A phenylalanine on a loop, in a site rich in aromatic side chains, is the landmark on our target, an exonuclease domain-containing protein from Dialister. Every structure and binding outcome described here was computed, not measured.

Target sequence: MNKSDILVLDTETTGFLGDAELLQVSILDGQGQVLMNEYFKPDHTVSWPGAMAVNHITPAMVADKPSIGERKEAISHLLRHARIVVGYNIFFDLKMLRQNGVFVPGRRQLRAIDLMGPFSDRYGKEKNLPLNQYGHYRYQKLITCAGYYGYEGSAWHDSLEDTRATLFCFWKMVEDGTVIL

Starting minibinder: MSEEEEEEEEEEFEILQEIALQILEKMFNNFPSMSPEEAEESIKILEKLKEIFENSLSPDYEKNSSVMYELMKVFDALIEQLKKRIKELKKQ

In silico complex, binder last:
Amino acid sequence: MNKSDILVLDTETTGFLGDAELLQVSILDGQGQVLMNEYFKPDHTVSWPGAMAVNHITPAMVADKPSIGERKEAISHLLRHARIVVGYNIFFDLKMLRQNGVFVPGRRQLRAIDLMGPFSDRYGKEKNLPLNQYGHYRYQKLITCAGYYGYEGSAWHDSLEDTRATLFCFWKMVEDGTVIL
Amino acid sequence: MSEEEEEEEEEEFEILQEIALQILEKMFNNFPSMSPEEAEESIKILEKLKEIFENSLSPDYEKNSSVMYELMKVFDALIEQLKKRIKELKKQ
Repeated sequence: MNKSDILVLDTETTGFLGDAELLQVSILDGQGQVLMNEYFKPDHTVSWPGAMAVNHITPAMVADKPSIGERKEAISHLLRHARIVVGYNIFFDLKMLRQNGVFVPGRRQLRAIDLMGPFSDRYGKEKNLPLNQYGHYRYQKLITCAGYYGYEGSAWHDSLEDTRATLFCFWKMVEDGTVIL
Repeated sequence: MSEEEEEEEEEEFEILQEIALQILEKMFNNFPSMSPEEAEESIKILEKLKEIFENSLSPDYEKNSSVMYELMKVFDALIEQLKKRIKELKKQ
């Protein structure tokens, strides 16, 4: 597997449902090269206080940025030429990309690897955490995953830094067998 | 999990997501005028919602759980903001 065929991806959005728009997309390859770290001005959404409480992206920060419509083909191009896309809670990011017009190849062409589920299971078992009513461990935050594996980054709340931490955790999880390539 | 259990679970998460979003919207709208007592009560509500969400998580990371994880990050951020606001208001 060529590391350049792997993408690590994070998005920031205005919300969580079908009307959510992209505010930022960060993409690294498997070697850590930055392929994209771009902000977007939403087409319709003018305020997003809930999402802003987490991502710290204000309307002013994106007022002069291109729309996702202008940049979606560049993102689609990266996804078409990759074999694997990785993220922490990646299926949320893929959902947001699709609903904003980005082409995301099907699983026959592009394998999506989520780190949140496998890490949360490993961490819960190791720490002997309680299971919920369905027999599942609670989700762990990316910062907990990064701390568990010894990532030394300091700029949390930045999508690019989150993507770097995700890439670091990905290779550690491949090394310890939590993720199988 | 049977198809019936999967469908019922999905509907429950959608209702829970809608309720959580309505509660968050009201808290954000009221935030500038909250008293310290109202802020403390809001923290208790958010912490109860987090507990409910954590107890309701399913193994299907592709569907409902991915959105709920993102919502729980908003709960944490708002709880942090409410705690800071209580601190600032009590300094007065």

That phenylalanine was the target's F16, and the binder's third helix lay across it and F92. The first helix reached target residues L17, P49, G50 and A53, while the end of the second helix and the following loop met the target loop from N132 to K141. Mutations below are always in the binder, and each design was built on the current lead, initially the starting sequence.

The first design, S56N+S66A+E70Q, left predicted binding about the same. N56 added a hydrogen bond to the target's Q133, while Q70 stayed against F16 and F92 but lost the glutamate's hydrogen bond to N89. A66 kept the serine's contacts, including a backbone hydrogen bond to N89 that needs no hydroxyl.

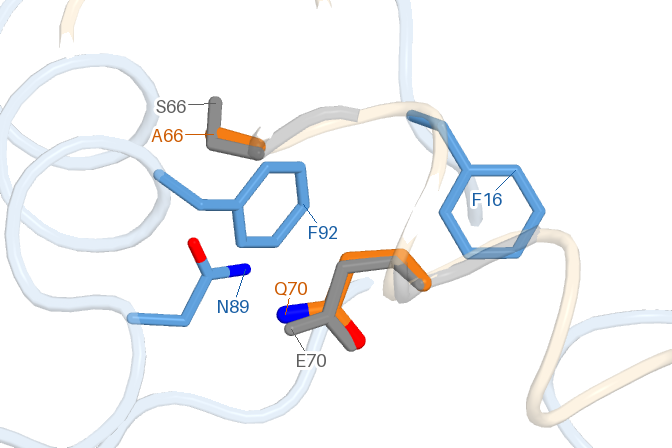
E70Q and S66A beside target residues F16, N89 and F92, with old side chains in gray, new ones in orange and the target's residues in blue. In every panel, a dashed line is a polar contact in that particular model; the text follows the consensus of the predictions, so the two can differ.

Y61E+E70N+A77G was predicted to impair binding severely. In the lead, Y61 had touched the target's G117 and Y139 and hydrogen-bonded to D121, E70 had covered F16 and F92, and A77 had met A53. The mutant could not be placed with confidence, so its contacts offered no explanation.

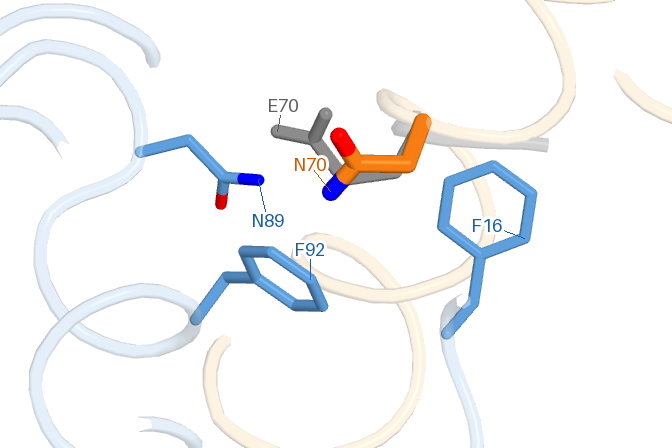
E70N with the target's F16, N89 and F92.

N55T+V67Y+D76S also brought a large predicted loss. Y67 reached beyond the target's F92 to F16 and K95, but T55 lost the backbone hydrogen bond to Q133, and neutral S76 gave up the salt bridge to K141. The extra aromatic contact apparently could not make up for them.

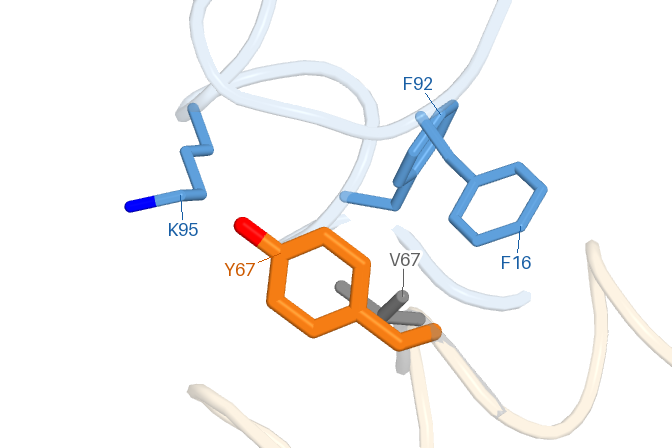
V67Y with the target's F16, F92 and K95.

S58H+S66A+Y69F was predicted to improve binding and became the current lead. H58 settled against the target's Y134, which the serine had not reached, and A66 again preserved its contacts. F69 traded Y88 for Q140 while staying against N89, M116, Y139 and K141. Added ring contact at 58 or a less polar ring at 69 may have helped, though neither was tested alone.

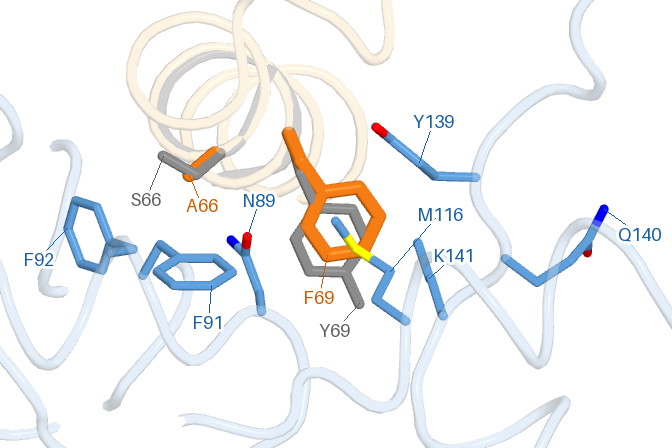
Y69F and S66A among target residues N89, F92, M116, Y139, Q140 and K141.

With L57Y+L71Y+A77L, predicted binding fell sharply. Y71 still met the target's F16 and L77 extended from A53 to V54, but Y57 lost both the backbone hydrogen bond to N132 and the packing against Y139. Contacts with P49, F91 and Y134 went too, suggesting that the bulkier side chains had shifted the binder.

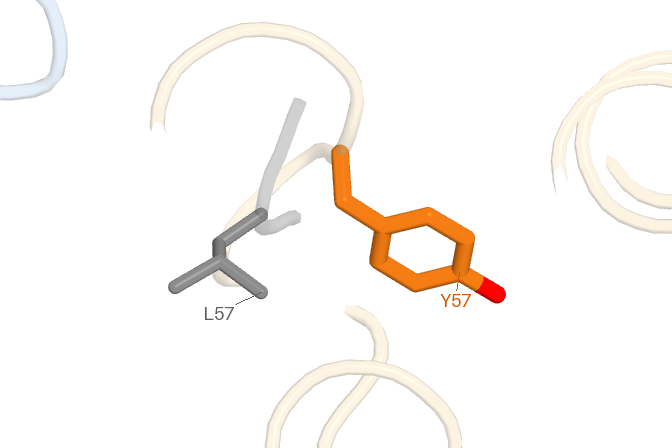
L57Y, with the old binder overlaid on the new pose and no target residue near enough to draw.

L21S+H58V+F69L was predicted to impair binding. Small, polar S21 only grazed the target's L17, while V58 retained Y134. L69 held M116 and Y139 but no longer reached N89, Q140 or K141, so leucine seemed to fill this pocket less well than a ring.

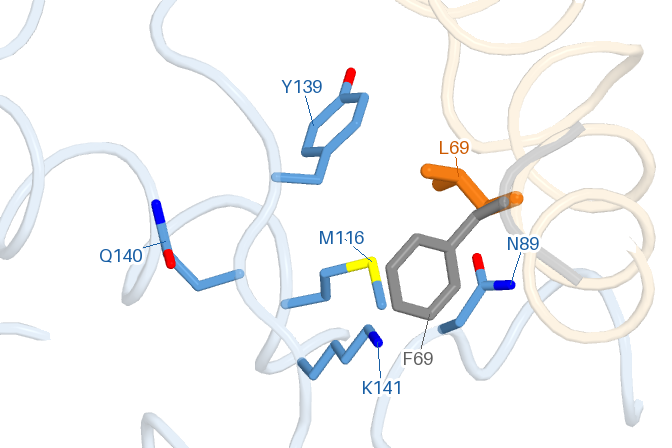
F69L with the target's N89, M116, Y139, Q140 and K141.

F28T+E54H+E70K weakened predicted binding greatly. Of the target's P49, G50 and A53, the shorter T28 touched only P49. H54 rested against R138 but lost the backbone hydrogen bond to N132. K70 still lay on F16 and F92, yet lysine cannot accept a hydrogen bond as glutamate can, and the link to N89 disappeared.

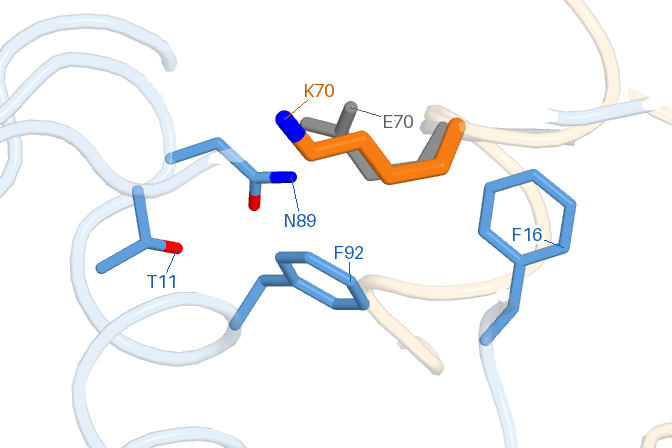
E70K with the target's T11, F16, N89 and F92.

F28W+L71T+A77Y was likewise predicted to impair binding heavily. It enlarged the side chains facing the target's P49, G50 and A53, and shrank one on F16. Crowding was plausible against such a shallow helical surface, but no reliable pose emerged to show it.

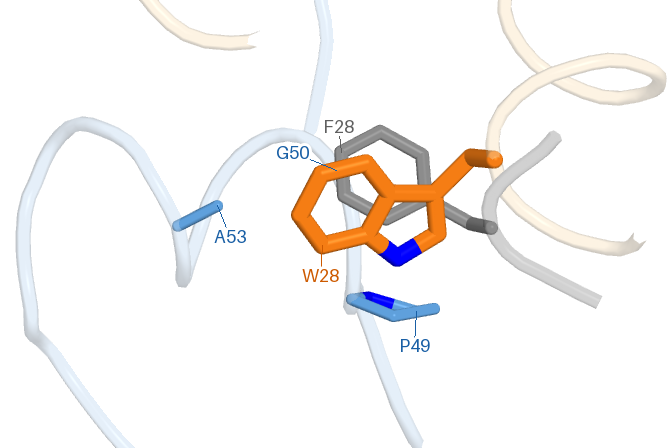
F28W with the target's P49, G50 and A53.

E9V+E11K+E12K was predicted to improve binding, and took over as the current lead. None of these first-helix positions touched the target steadily before or after, so contacts did not explain the gain. Easing charge repulsion in a glutamate-rich stretch was one possibility.

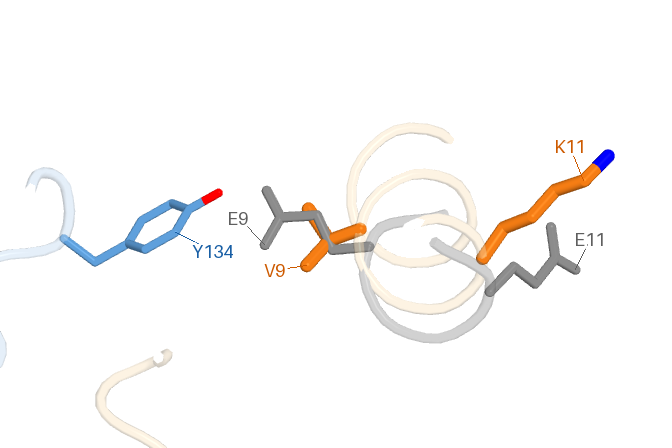
E9V and E11K, shown with the target's Y134.

For E54S+A66Y+E70V, the prediction was much weaker binding. S54 kept the backbone hydrogen bond to the target's N132 but left R138, and V70 could not hydrogen-bond to N89. Y66 spread from F92 onto F91 and K95, while the binder's V67 and V74 came away from F92 and F16 respectively. The large ring may have displaced its neighbours.

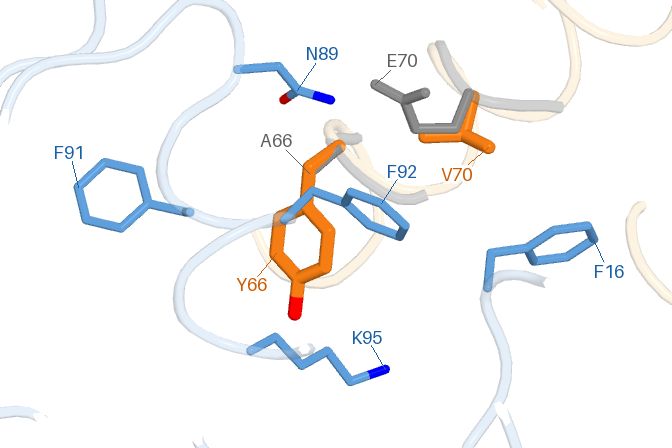
A66Y and E70V with the target's F16, N89, F91, F92 and K95.

E18A+P59A+A77G was predicted to impair binding markedly, despite modest contact changes. Position 18 had no steady partner either way, and A59 still met the target's H136. G77 nearly lost A53, and the binder's F28 left it too. Glycine in a helix and the removal of a loop proline may also have made the binder too flexible.

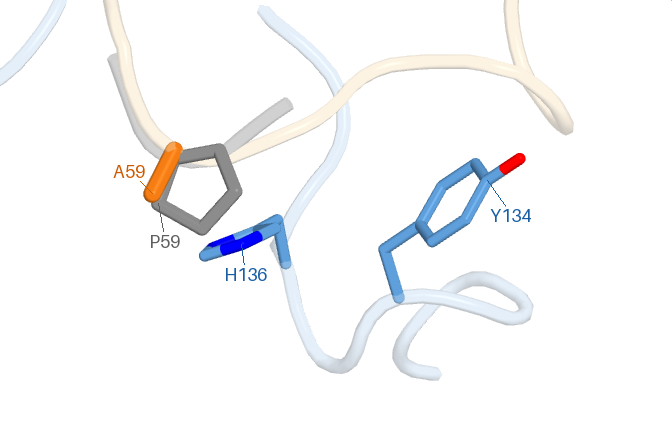
P59A with the target's Y134 and H136.

E54K+P59I+A66Q produced a steep predicted decline. K54, now sharing the charge of the target's R138, left it and moved its backbone hydrogen bond from N132 to Y134. I59 lost H136, and Q66 stayed with N89 but left F92. The binder's L57 also let go of N132 and Y139, pointing to a wider disturbance of the loop.

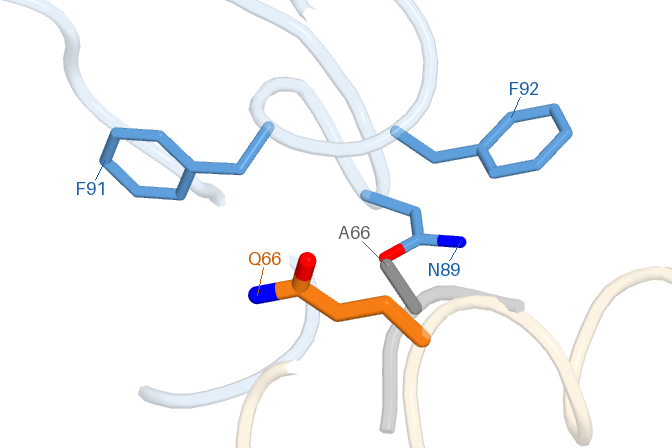
A66Q with the target's N89, F91 and F92.

L21D+A66I+E70P was predicted to impair binding substantially. Charged D21 abandoned the target's hydrophobic L17, and I66 exchanged N89 and F92 for K95. P70 still touched F16 and F92 but lost the hydrogen bond to N89, and a mid-helix proline probably strained the backbone.

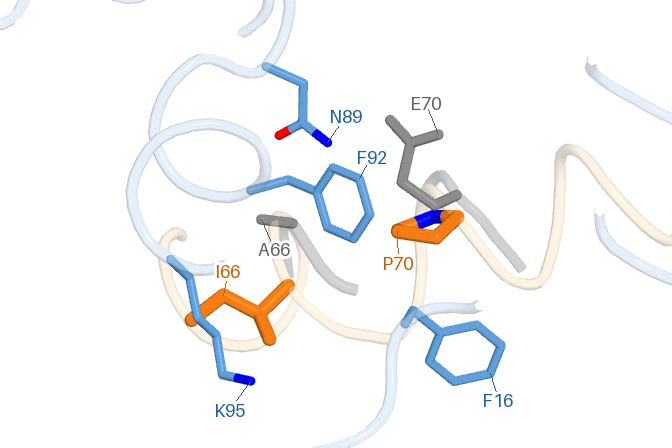
E70P and A66I with the target's F16, N89, F92 and K95.

Under A66F+F69S+E70M, modelled binding was again far weaker. F66 merely brushed the target's F16 and F92, and M70 shifted to G15 and F16. S69 hydrogen-bonded to N89 and touched F92, but vacated the pocket by M116 and Y139. Swapping the large and small side chains appeared to reseat the helix.

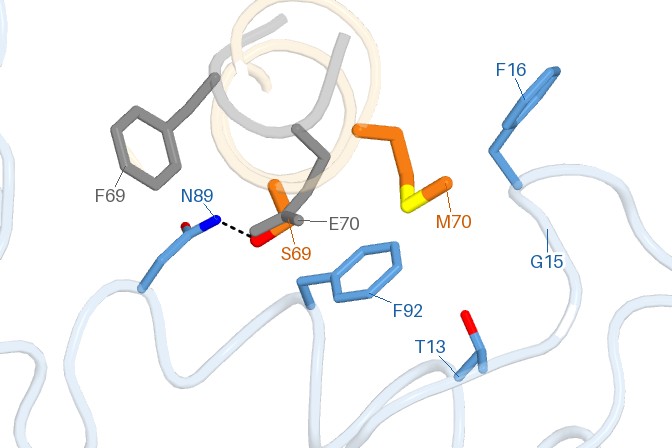
F69S and E70M near the target's G15, F16, N89 and F92, with the old binder overlaid on the new pose.

K63E+V67T+E70Q made little difference to predicted binding. E63 stayed against the target's K95 and gained a salt bridge to R98. T67 kept F16 and traded F92 for a hydrogen bond to K95. Q70 once more held both phenylalanines without the bond to N89, suggesting that this bond was not essential.

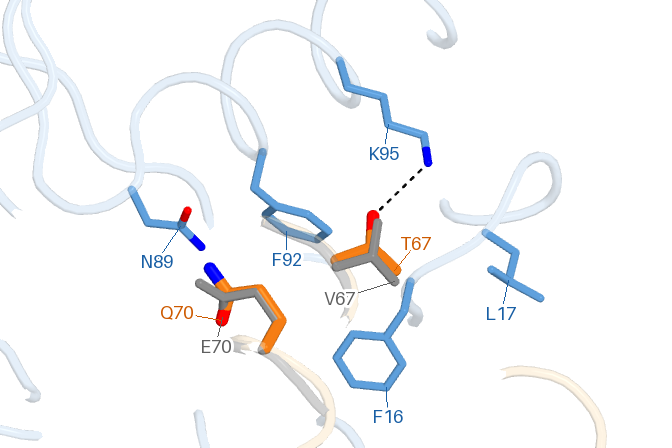
V67T and E70Q with the target's F16, L17, N89, F92 and K95.

L21Q+N55D+S56N left predicted binding essentially unchanged. D55 kept its backbone hydrogen bond to the target's Q133 and engaged that residue further, and N56 bonded to it as well. Q21 scarcely reached L17, so polar gains may have offset lost hydrophobic packing.

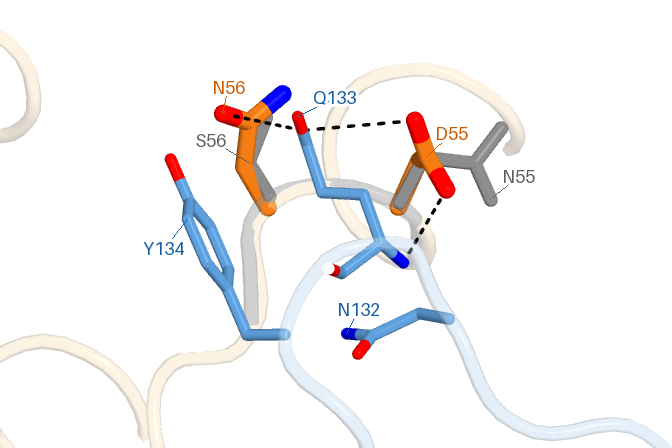
N55D and S56N with the target's N132, Q133 and Y134.

L21E+F28L+K73R was predicted to impair binding. E21 still touched the target's L17, though it put a charge against a nonpolar side chain, and R73 stayed on V54. L28, like threonine earlier, retained only P49, suggesting that a flat ring was better at spanning G50 and A53.

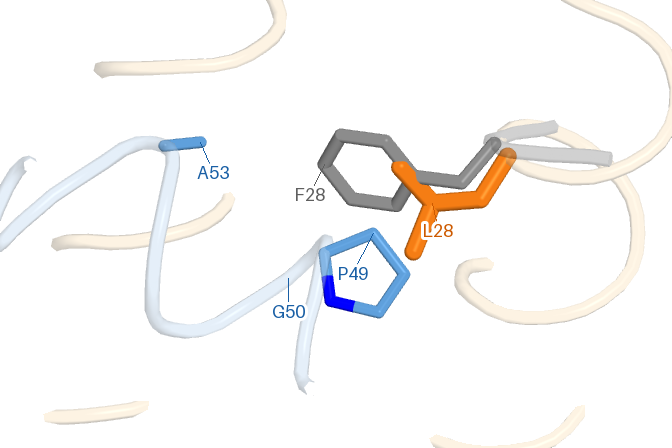
F28L with the target's P49, G50 and A53.

L57I+F69R+D76P cut predicted binding drastically. I57 preserved the leucine's contacts, but R69 lost the target's Q140 and K141, perhaps repelled by the lysine. P76 touched K141 without a salt bridge and probably distorted the helix, as the binder's V74 also left G50.

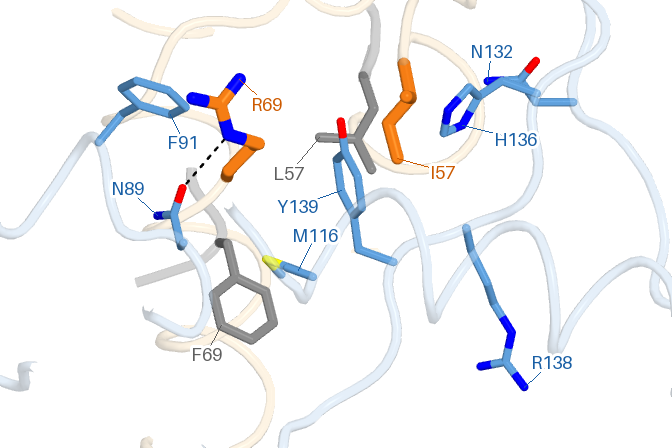
F69R and L57I among target residues N89, M116, N132, R138 and Y139.

The best design overall carried E9V+E11K+E12K+S58H+S66A+Y69F. It was predicted to bind better than the starting sequence, with a confidently modelled interface.

Final sequence: MSEEEEEEVEKKFEILQEIALQILEKMFNNFPSMSPEEAEESIKILEKLKEIFENSLHPDYEKNSAVMFELMKVFDALIEQLKKRIKELKKQ

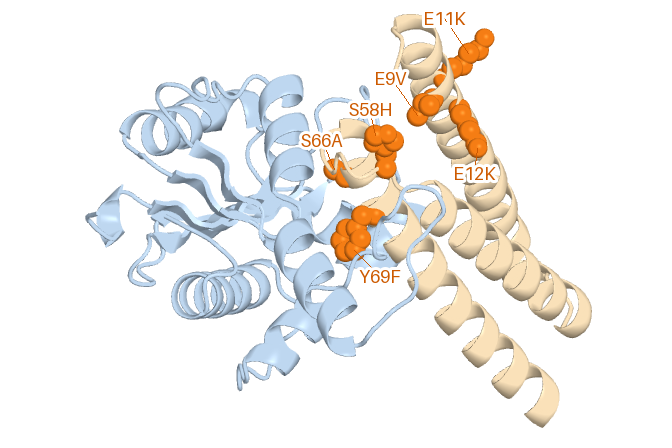
The final complex, with the target in pale blue, the binder in pale orange and side chains that differ from the start as orange spheres.

Because mutations came in groups, the preferences at single positions remain inferences. The predictions favor a third helix with a small residue at 66 against the target's N89 and F92, phenylalanine at 69 beside M116 and Y139, and glutamate or glutamine at 70 across F16 and F92. Around these, they favor moderately sized side chains at 67, 71 and 74 on F16, aspartate at 76 opposite K141, and alanine at 77 against A53.

On the first helix, they favor phenylalanine at 28 over the target's P49, G50 and A53, and leucine at 21 on L17, along with less negative charge near the N-terminus. Along the target's long loop, the favored arrangement keeps backbone hydrogen bonds from binder positions 54, 55 and 57 to N132 and Q133, with histidine at 58 on Y134 and proline at 59 on H136. The predictions argue against bulk at 66 or 77, losing the ring at 28 or 69, and putting proline or glycine into the third helix.